Our target was a DUF2147 domain-containing protein from Bacteroidota, possibly one domain of a longer chain. Its site combined strands, loops and a short stretch of helix, with hydrophobic side chains lying among charged ones.

Here is the target's sequence: MKTRKRLWMRLCLSALLLIAGSFYVHAQDLAGIWLTKDGISKIEIYKAKDGLYYGKLIWTKDQSADAKKFHGELILTGLNKESDKEYQGKAHDPEQDKTYSCTIKVKDINHLDLRGYIGISIIGRTERWIRVSR

And here is the 121-residue nanobody we started from: QVQLVETGGGSVQAGDSLTLSCAASERIPDDNDIGWYRQVPGKEREPVAALQLGDGSTNYADSVEGRFTISRDNAKNTMYLRMSSLKPEDTAVYYCAATGPGRFGFPYAYWGQGTQVTVSS

Here is the predicted structure of the unmutated complex.
């Protein structure tokens, strides 16, 4: 009797954690279209077949032909879940042709903080991104 | 684009002090970090000192802790590396670096051209 009640409570907690985990799982929380700080670009984040997340530049506020040549570039690569709300991977600046280590912290369903690091140092920059579409 | 220019490098003897300056072409906002890196020929560029502009916290490589101090003068858009008790192993090209937004809102690094520091025994 007590074992079945504890099992059902654990199943309900597991279902709640699975729902919360699904809410924050990389397939539901990270995938989507994100507006970068100050509205200057949009990044589409998607989960690839390797189980990692990738992000590509799909739109820029600057509509010049020079800016549009970067549309479709992979900007985020190899994003791996490190904890409930935290991902690690690489950020690529296609203009510099440089790749930086980055972390993503999911603040809520519609907000993330992306921090890019220079080298192995703690020198970095953090931006808040806003979800605009799933 | 932020441009960074290092000055103050030179040749000194072990035990001497030297202060490097890095002038920025414009103010670097507080949501960024600044720092100093160094490179010995044939080796990778390594971090030396960092200053987080948001909270003023600093970090140093173990090899320079207690000897080097990073600071900033906002009025002059200039950062400094004060190096004391210099050792021959501090010989390197020193680069200042700052972060900022890239053209499309990604992390971006601005680098100076570097200044040589040579420490003789």
């Amino acid at each position: 009797m007590k074992t079945r009640k504890r099992l059902w409570m654990r199943l309900c907690l597991s279902a709640l954690l699975l729902i919360a985990g699904s809410f924050y799982v990389h397939a539901q929380d990270l995938a989507g279209i994100w507006l970068t700080k100050d509205g200057i670009s949009k990044i589409e984040i998607y989960k690839a077949k390797d189980g990692l997340y990738y992000g590509k530049l799909i739109w820029t506020k600057d509509q010049s032909a020079d800016a549009k040549k970067f549309h479709g570039e992979l900007i985020l690569t190899g994003l791996n879940k490190e904890s409930d709300k935290e991902y690690q991977g690489k950020a690529h600046d296609p203009e510099q042709d440089k790749t930086y280590s980055c972390t993503i912290k999911v603040k809520d369903i519609n907000h993330l903080d992306l921090r890019g690091y220079i080298g192995i140092s703690i020198i970095g920059r953090t931006e808040r991104w806003i979800r605009v579409s799933r | 684009q932020v441009q960074l220019v290092e000055t103050g490098g030179g040749s000194v003897q072990a035990g001497d002090s030297l202060t490097l300056s890095c002038a920025a072409s414009e103010r670097i906002p507080d949501d960024n970090d600044i720092g100093w890196y160094r490179q010995v020929p044939g080796k990778e560029r390594e971090p030396v000192a960092a200053l987080q502009l948001g909270d003023g916290s600093t970090n140093y490589a173990d090899s320079v802790e207690g000897r080097f101090t990073i600071s900033r003068d906002n009025a002059k858009n200039t950062m400094y590396l004060r190096m004391s008790s210099l050792k021959p192993e501090d010989t390197a090209v020193y680069y200042c670096a700052a972060t900022g937004p890239g053209r499309f809102g990604f992390p971006y690094a601005y680098w100076g051209q570097g200044t040589q520091v040579t420490v003789s025994s």

Every structure here was predicted, and every verdict on binding was computed from those structures, not measured. Residues are numbered sequentially along each chain, without an antibody numbering scheme. A script chose the mutations, and each mutant was compared with the parent, meaning the best design up to that point.

We began with G105F in CDR3, and predicted binding was improved. Glycine had only brushed the target's Ile40 and Glu127. Phenylalanine reached Thr36, Ile43, Ile75, Leu76, Ala91, Leu114 and Trp129, apparently filling a hydrophobic pocket that glycine had left empty. The binder's neighbouring Phe106 also gained contacts, though its Phe104 lost a backbone hydrogen bond. This mutant became the parent.

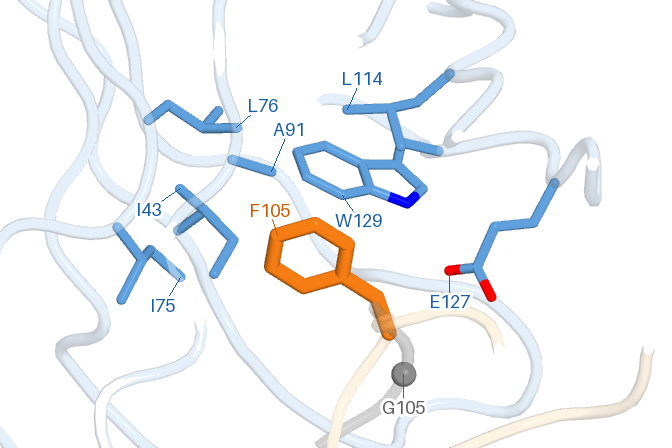
G105F among the target's Ile43, Ile75, Leu114 and Trp129, with the old side chain gray, the new one orange and target residues blue. In every panel, a dashed line is a polar contact in that particular model; the text follows the consensus of the predictions, so the two can differ.

Next door, F104Y was predicted to diminish binding. Phenylalanine had rested against the target's Leu57, Thr60 and Phe70. Tyrosine kept Thr60 and found Ile40 but left the other two, and the binder's Arg103 lost its salt bridge to the target's Asp66. The added hydroxyl probably suited this greasy patch poorly, and we kept phenylalanine.

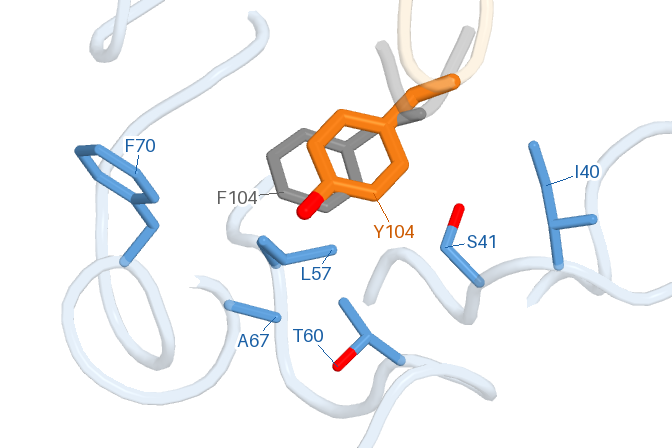
F104Y with the target's Ile40, Leu57, Thr60 and Phe70.

With F106N, also in CDR3, the modelled interface deteriorated. The ring had lain across the target's Ile75, Ala91, His92, Asp93, Pro94 and Tyr100, whereas asparagine only grazed Arg125 and Glu127. The binder's Phe105 lost some packing too. A small polar amide presumably could not cover that broad surface, so the parent stood.

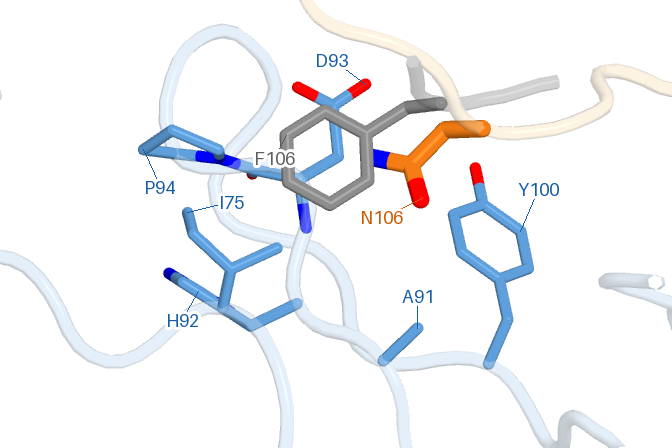
F106N with the target's Ile75, Ala91, His92 and Tyr100.

The T99D mutant, altered earlier in the same loop, was less likely to bind, by the model. Threonine had nestled against the target's Ile123 and Gly124, hydrogen bonding to the Gly124 backbone. Aspartate traded this for a salt bridge with Arg125, the binder shifted, and its Asp31 and Asn32 lost their own bonds to that arginine. The new charge pair seemingly did not repay the disruption, and threonine stayed.

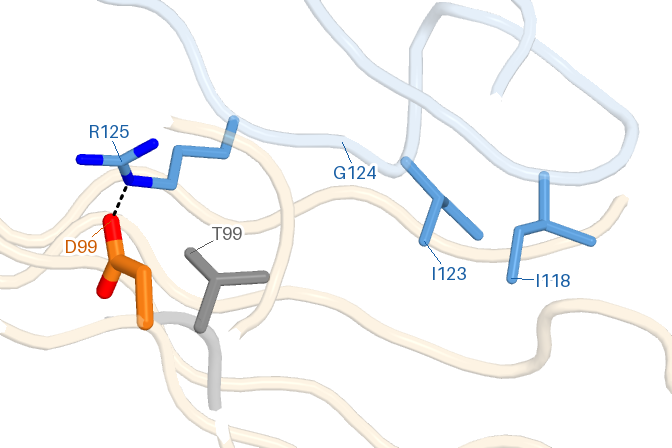
T99D beside the target's Ile123, Gly124 and Arg125.

A109Y, toward the end of CDR3, was computed to be favorable. Alanine had touched only the target's Ile118. Tyrosine lay against both Ile118 and Ile123 and hydrogen bonded to their backbones, which suggests that both ring and hydroxyl were useful here. Some contacts elsewhere were lost, including the hydrogen bond from the binder's Asn32 to the target's Arg125, but this became the new parent.

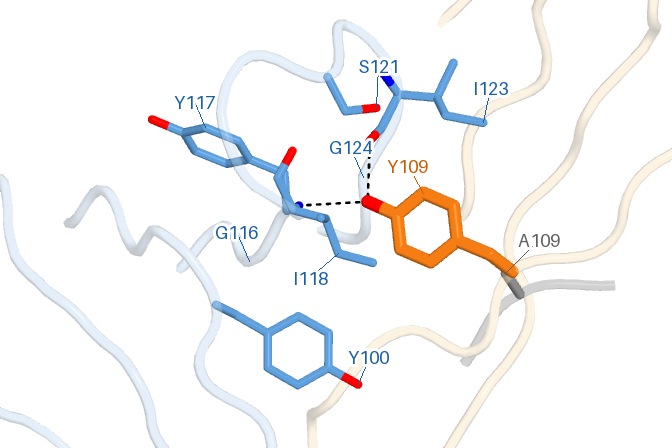
A109Y with the target's Ile118, Ser121, Ile123 and Gly124.

For A98Y, at the base of CDR3, predicted binding was sharply reduced. Alanine had been at the fringe of the target's Ile123, and with tyrosine the model could not place the nanobody reliably. There may have been no room for a ring, though no contacts could confirm that. We discarded the mutant.

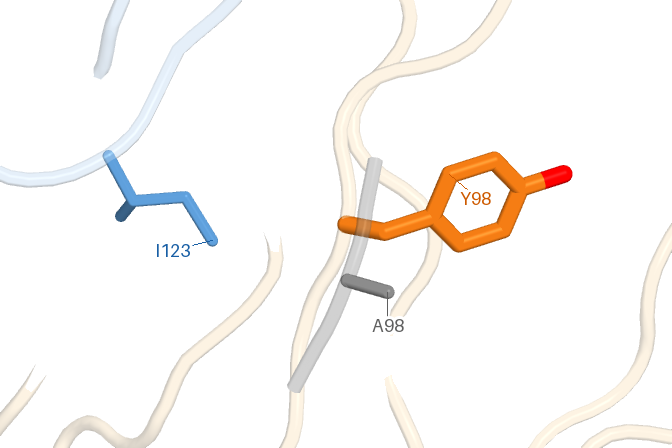
A98Y near the target's Ile123.

Then came D31E in CDR1 with P101A in CDR3, and the modelled interface improved. Asp31 had formed salt bridges with the target's Lys37 and Arg125 while sitting close to the like charge of Glu127. The longer glutamate kept the Lys37 bridge and a backbone hydrogen bond to Thr126, gave up the Arg125 bridge, and lay along all of these residues. Position 101 only skimmed Arg125 before and after, while the binder's Asn32 regained its hydrogen bond. Neither mutation could be credited alone, and both were carried forward.

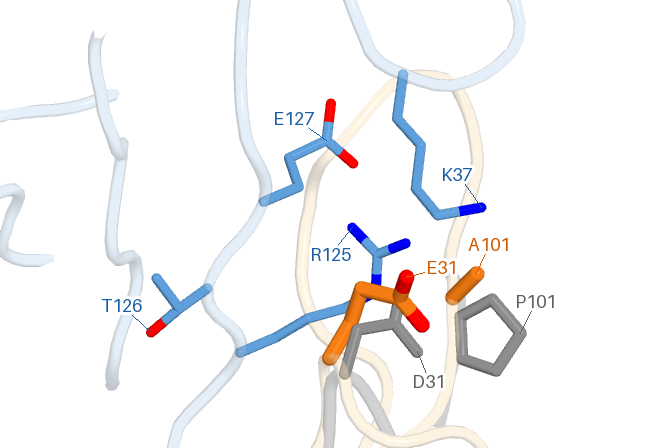
D31E and P101A with the target's Lys37, Arg125, Thr126 and Glu127.

In CDR2, Q52R together with N59W left predicted binding essentially unchanged. The original glutamine and asparagine had scarcely reached the target's Arg115 and Ile122, respectively. Arginine now leaned on Arg115, bringing positive charges together, and tryptophan settled against Ile122. The extra contact brought no clear benefit, so the parent remained.

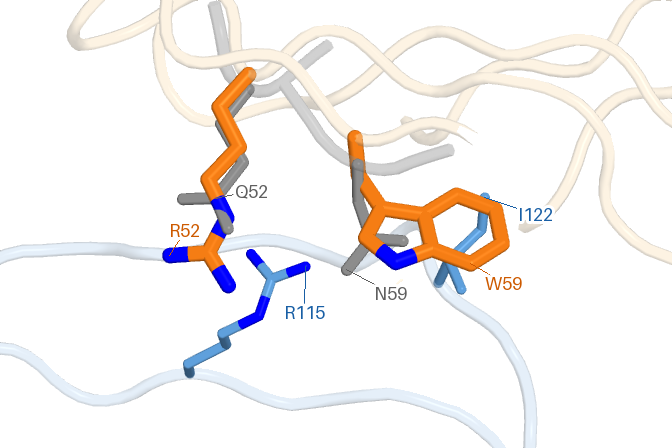
Q52R and N59W with the target's Arg115 and Ile122.

Q52R on its own also made no appreciable difference to predicted binding. Arginine again replaced a glancing contact with closer packing against the target's Arg115, and repulsion may have cancelled the gain. The result also implied that tryptophan had added little to the pair. We kept glutamine.

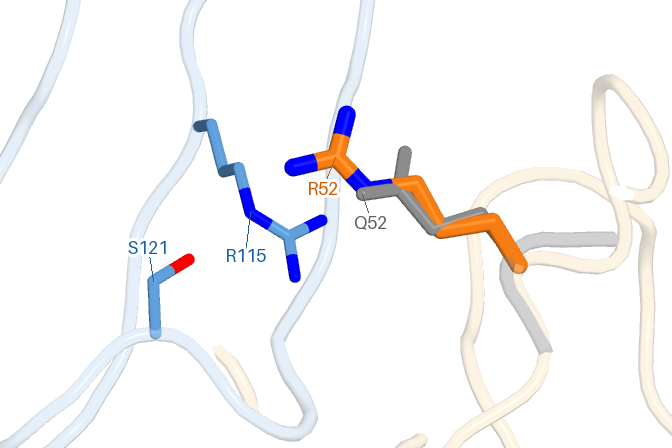
Q52R near the target's Arg115 and Ser121.

Back in CDR3, T99W was predicted to diminish binding greatly. Tryptophan spread across the target's Tyr100, Gly116, Tyr117, Ile118 and Arg125, beyond threonine's Ile123 and Gly124, but the hydrogen bond to Gly124 vanished. The binder shifted, and its Glu31 lost its bonds to the target's Lys37 and Thr126. As with aspartate, replacing threonine seemed to unseat CDR1, and the mutant was dropped.

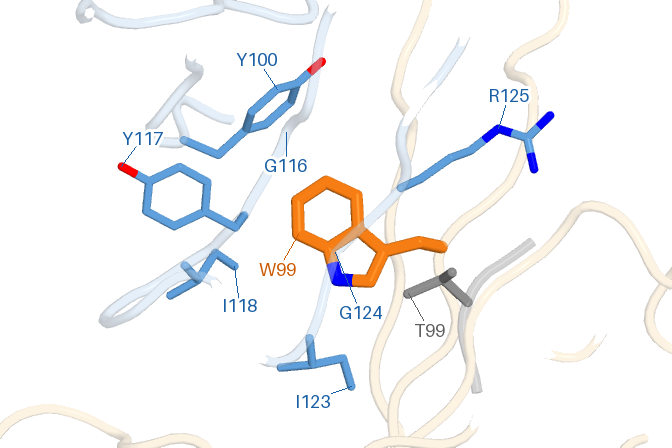
T99W among the target's Tyr100, Ile118, Ile123, Gly124 and Arg125.

Combining T99E and R103E in CDR3 was computed to be strongly unfavorable. In the parent, Thr99 had bonded to the target's Gly124, and Arg103 had formed salt bridges with Asp66 and Glu95. The mutant gave no trustworthy complex. Glutamate facing those acids would be expected to repel them, but position 99 had already proved sensitive, so the blame could not be divided. Neither mutation was kept.

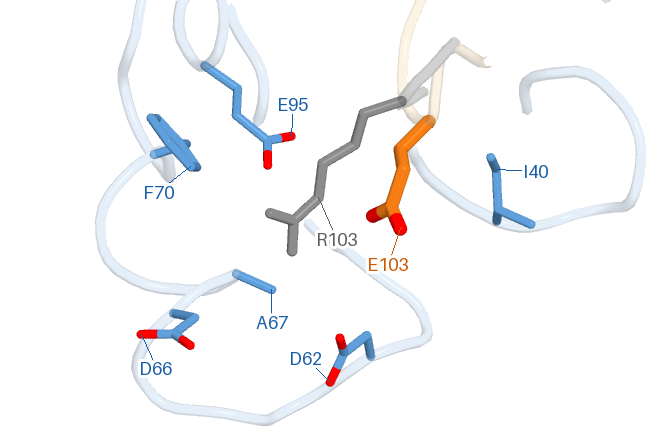
R103E with the target's Asp62, Asp66, Phe70 and Glu95.

N59W returned alongside G100L in CDR3, and this mutant was more likely to bind, by the model. Tryptophan again turned a marginal contact with the target's Ile122 into real packing, while leucine, like glycine before it, hardly met Arg125. Elsewhere, the binder's Tyr37 gained contact with Ile122, and its Ala101 and Pro107 with Arg125. Leucine may have steadied the loop, but it was never tried alone, and its own contacts did not explain the gain. The pair entered the parent.

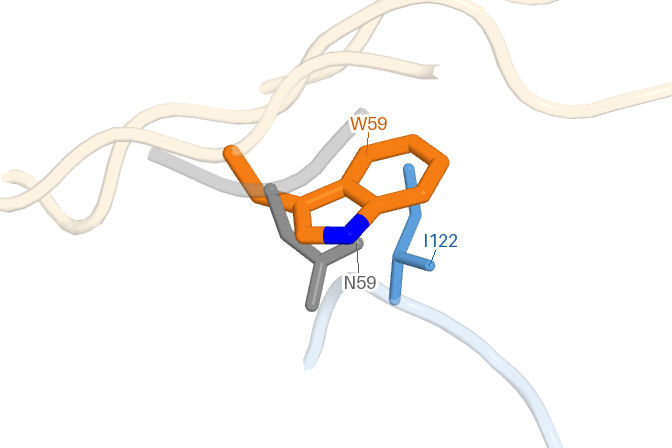
N59W beside the target's Ile122.

With E31Y in CDR1 and P107S in CDR3, the modelled interface deteriorated severely. Glu31 had supplied the salt bridge to the target's Lys37, and Pro107 had sat against Tyr100, Gly116 and Arg125. No dependable binding arrangement emerged. Losing the charge, loosening the loop, or both could have been responsible, and we kept the parent.

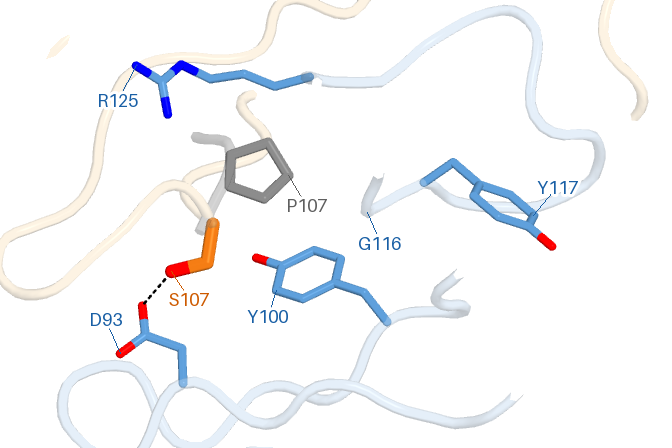
P107S with the target's Tyr100, Gly116, Tyr117 and Arg125.

N32Y in CDR1 plus F105L in CDR3 made binding far less likely, by the model. Asn32 had hydrogen bonded to the target's Arg125, and Phe105 had contacted Ile75, Leu114, Glu127 and Trp129. The mutant's position on the target was too uncertain to interpret. Tyrosine might have crowded the arginine, or leucine underfilled the pocket, and both were set aside.

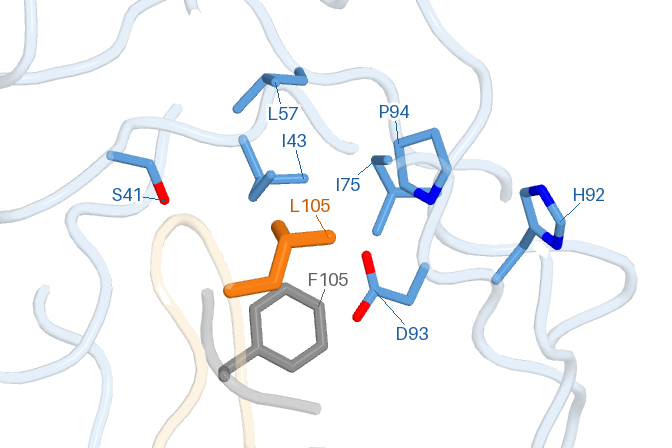
F105L with the target's Ile43, Leu57, Ile75 and His92.

The single mutation D33A, in CDR1, greatly reduced predicted binding. Aspartate had formed a salt bridge with the target's Arg115 and a side-chain hydrogen bond to the Gly124 backbone. Alanine lost both, although it kept the backbone-to-backbone bond with Gly124 and the contact with Ile123. That pointed to the carboxylate as an anchor, and aspartate stayed.

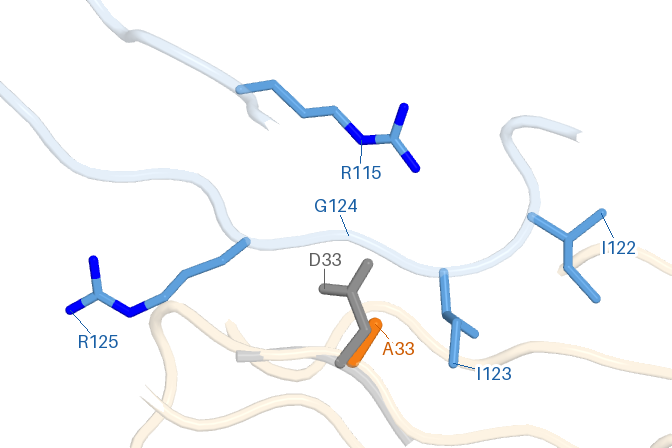
D33A with the target's Arg115, Ile123 and Gly124.

Pairing D33P with Y108L in CDR3 was computed to be highly unfavorable. In the parent, Asp33 had held the target's Arg115 and Gly124, and Tyr108 had touched Gln96. The model found no convincing placement for the mutant. Proline lacks both the carboxylate and a backbone amide hydrogen, so it was a plausible culprit, though leucine's share remained unknown. The parent was retained.

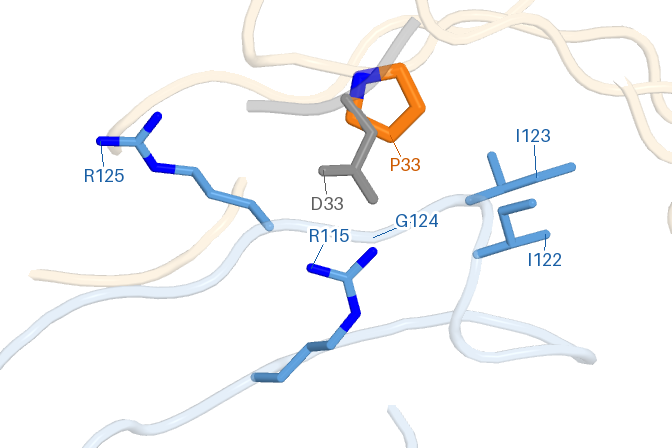
D33P with the target's Arg115, Ile123 and Gly124.

The best design overall therefore carried D31E, N59W, G100L, P101A, G105F and A109Y. Its predicted interface was confident, and by the model it was far more likely to bind than the starting nanobody.

Here is its sequence: QVQLVETGGGSVQAGDSLTLSCAASERIPDENDIGWYRQVPGKEREPVAALQLGDGSTWYADSVEGRFTISRDNAKNTMYLRMSSLKPEDTAVYYCAATLAGRFFFPYYYWGQGTQVTVSS

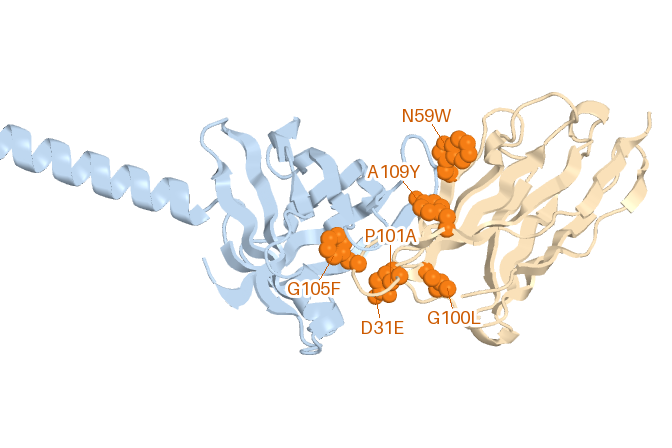
The final complex, with the target pale blue, the binder pale orange and side chains that differ from the start as orange spheres.

So what did this target want from a binder? The predictions favored a run of phenylalanines in CDR3: Phe104 against the target's Leu57 and Phe70, Phe105 in the pocket of Ile75, Leu114 and Trp129, and Phe106 across Ala91, His92 and Tyr100. They also favored tyrosine at binder position 109, where it could both cover the target's Ile118 and Ile123 and bond to their backbones.

Around that core, they favored the binder's Asp33 facing Arg115 and its compact Thr99, both hydrogen bonded to the target's Gly124. On evidence from combined mutations only, they supported an acid at binder position 31 for Lys37, asparagine at 32 for Arg125, arginine at 103 for Asp66 and Glu95, and proline at 107. Trp59 against the target's Ile122 helped only in company with Leu100.

The predictions argued against added polarity at binder positions 104 and 106, a large ring at 98, acid or bulk at 99, and removal of the carboxylate at 33. More contact alone was not enough, especially when it came at the expense of hydrogen bonds and salt bridges already in place.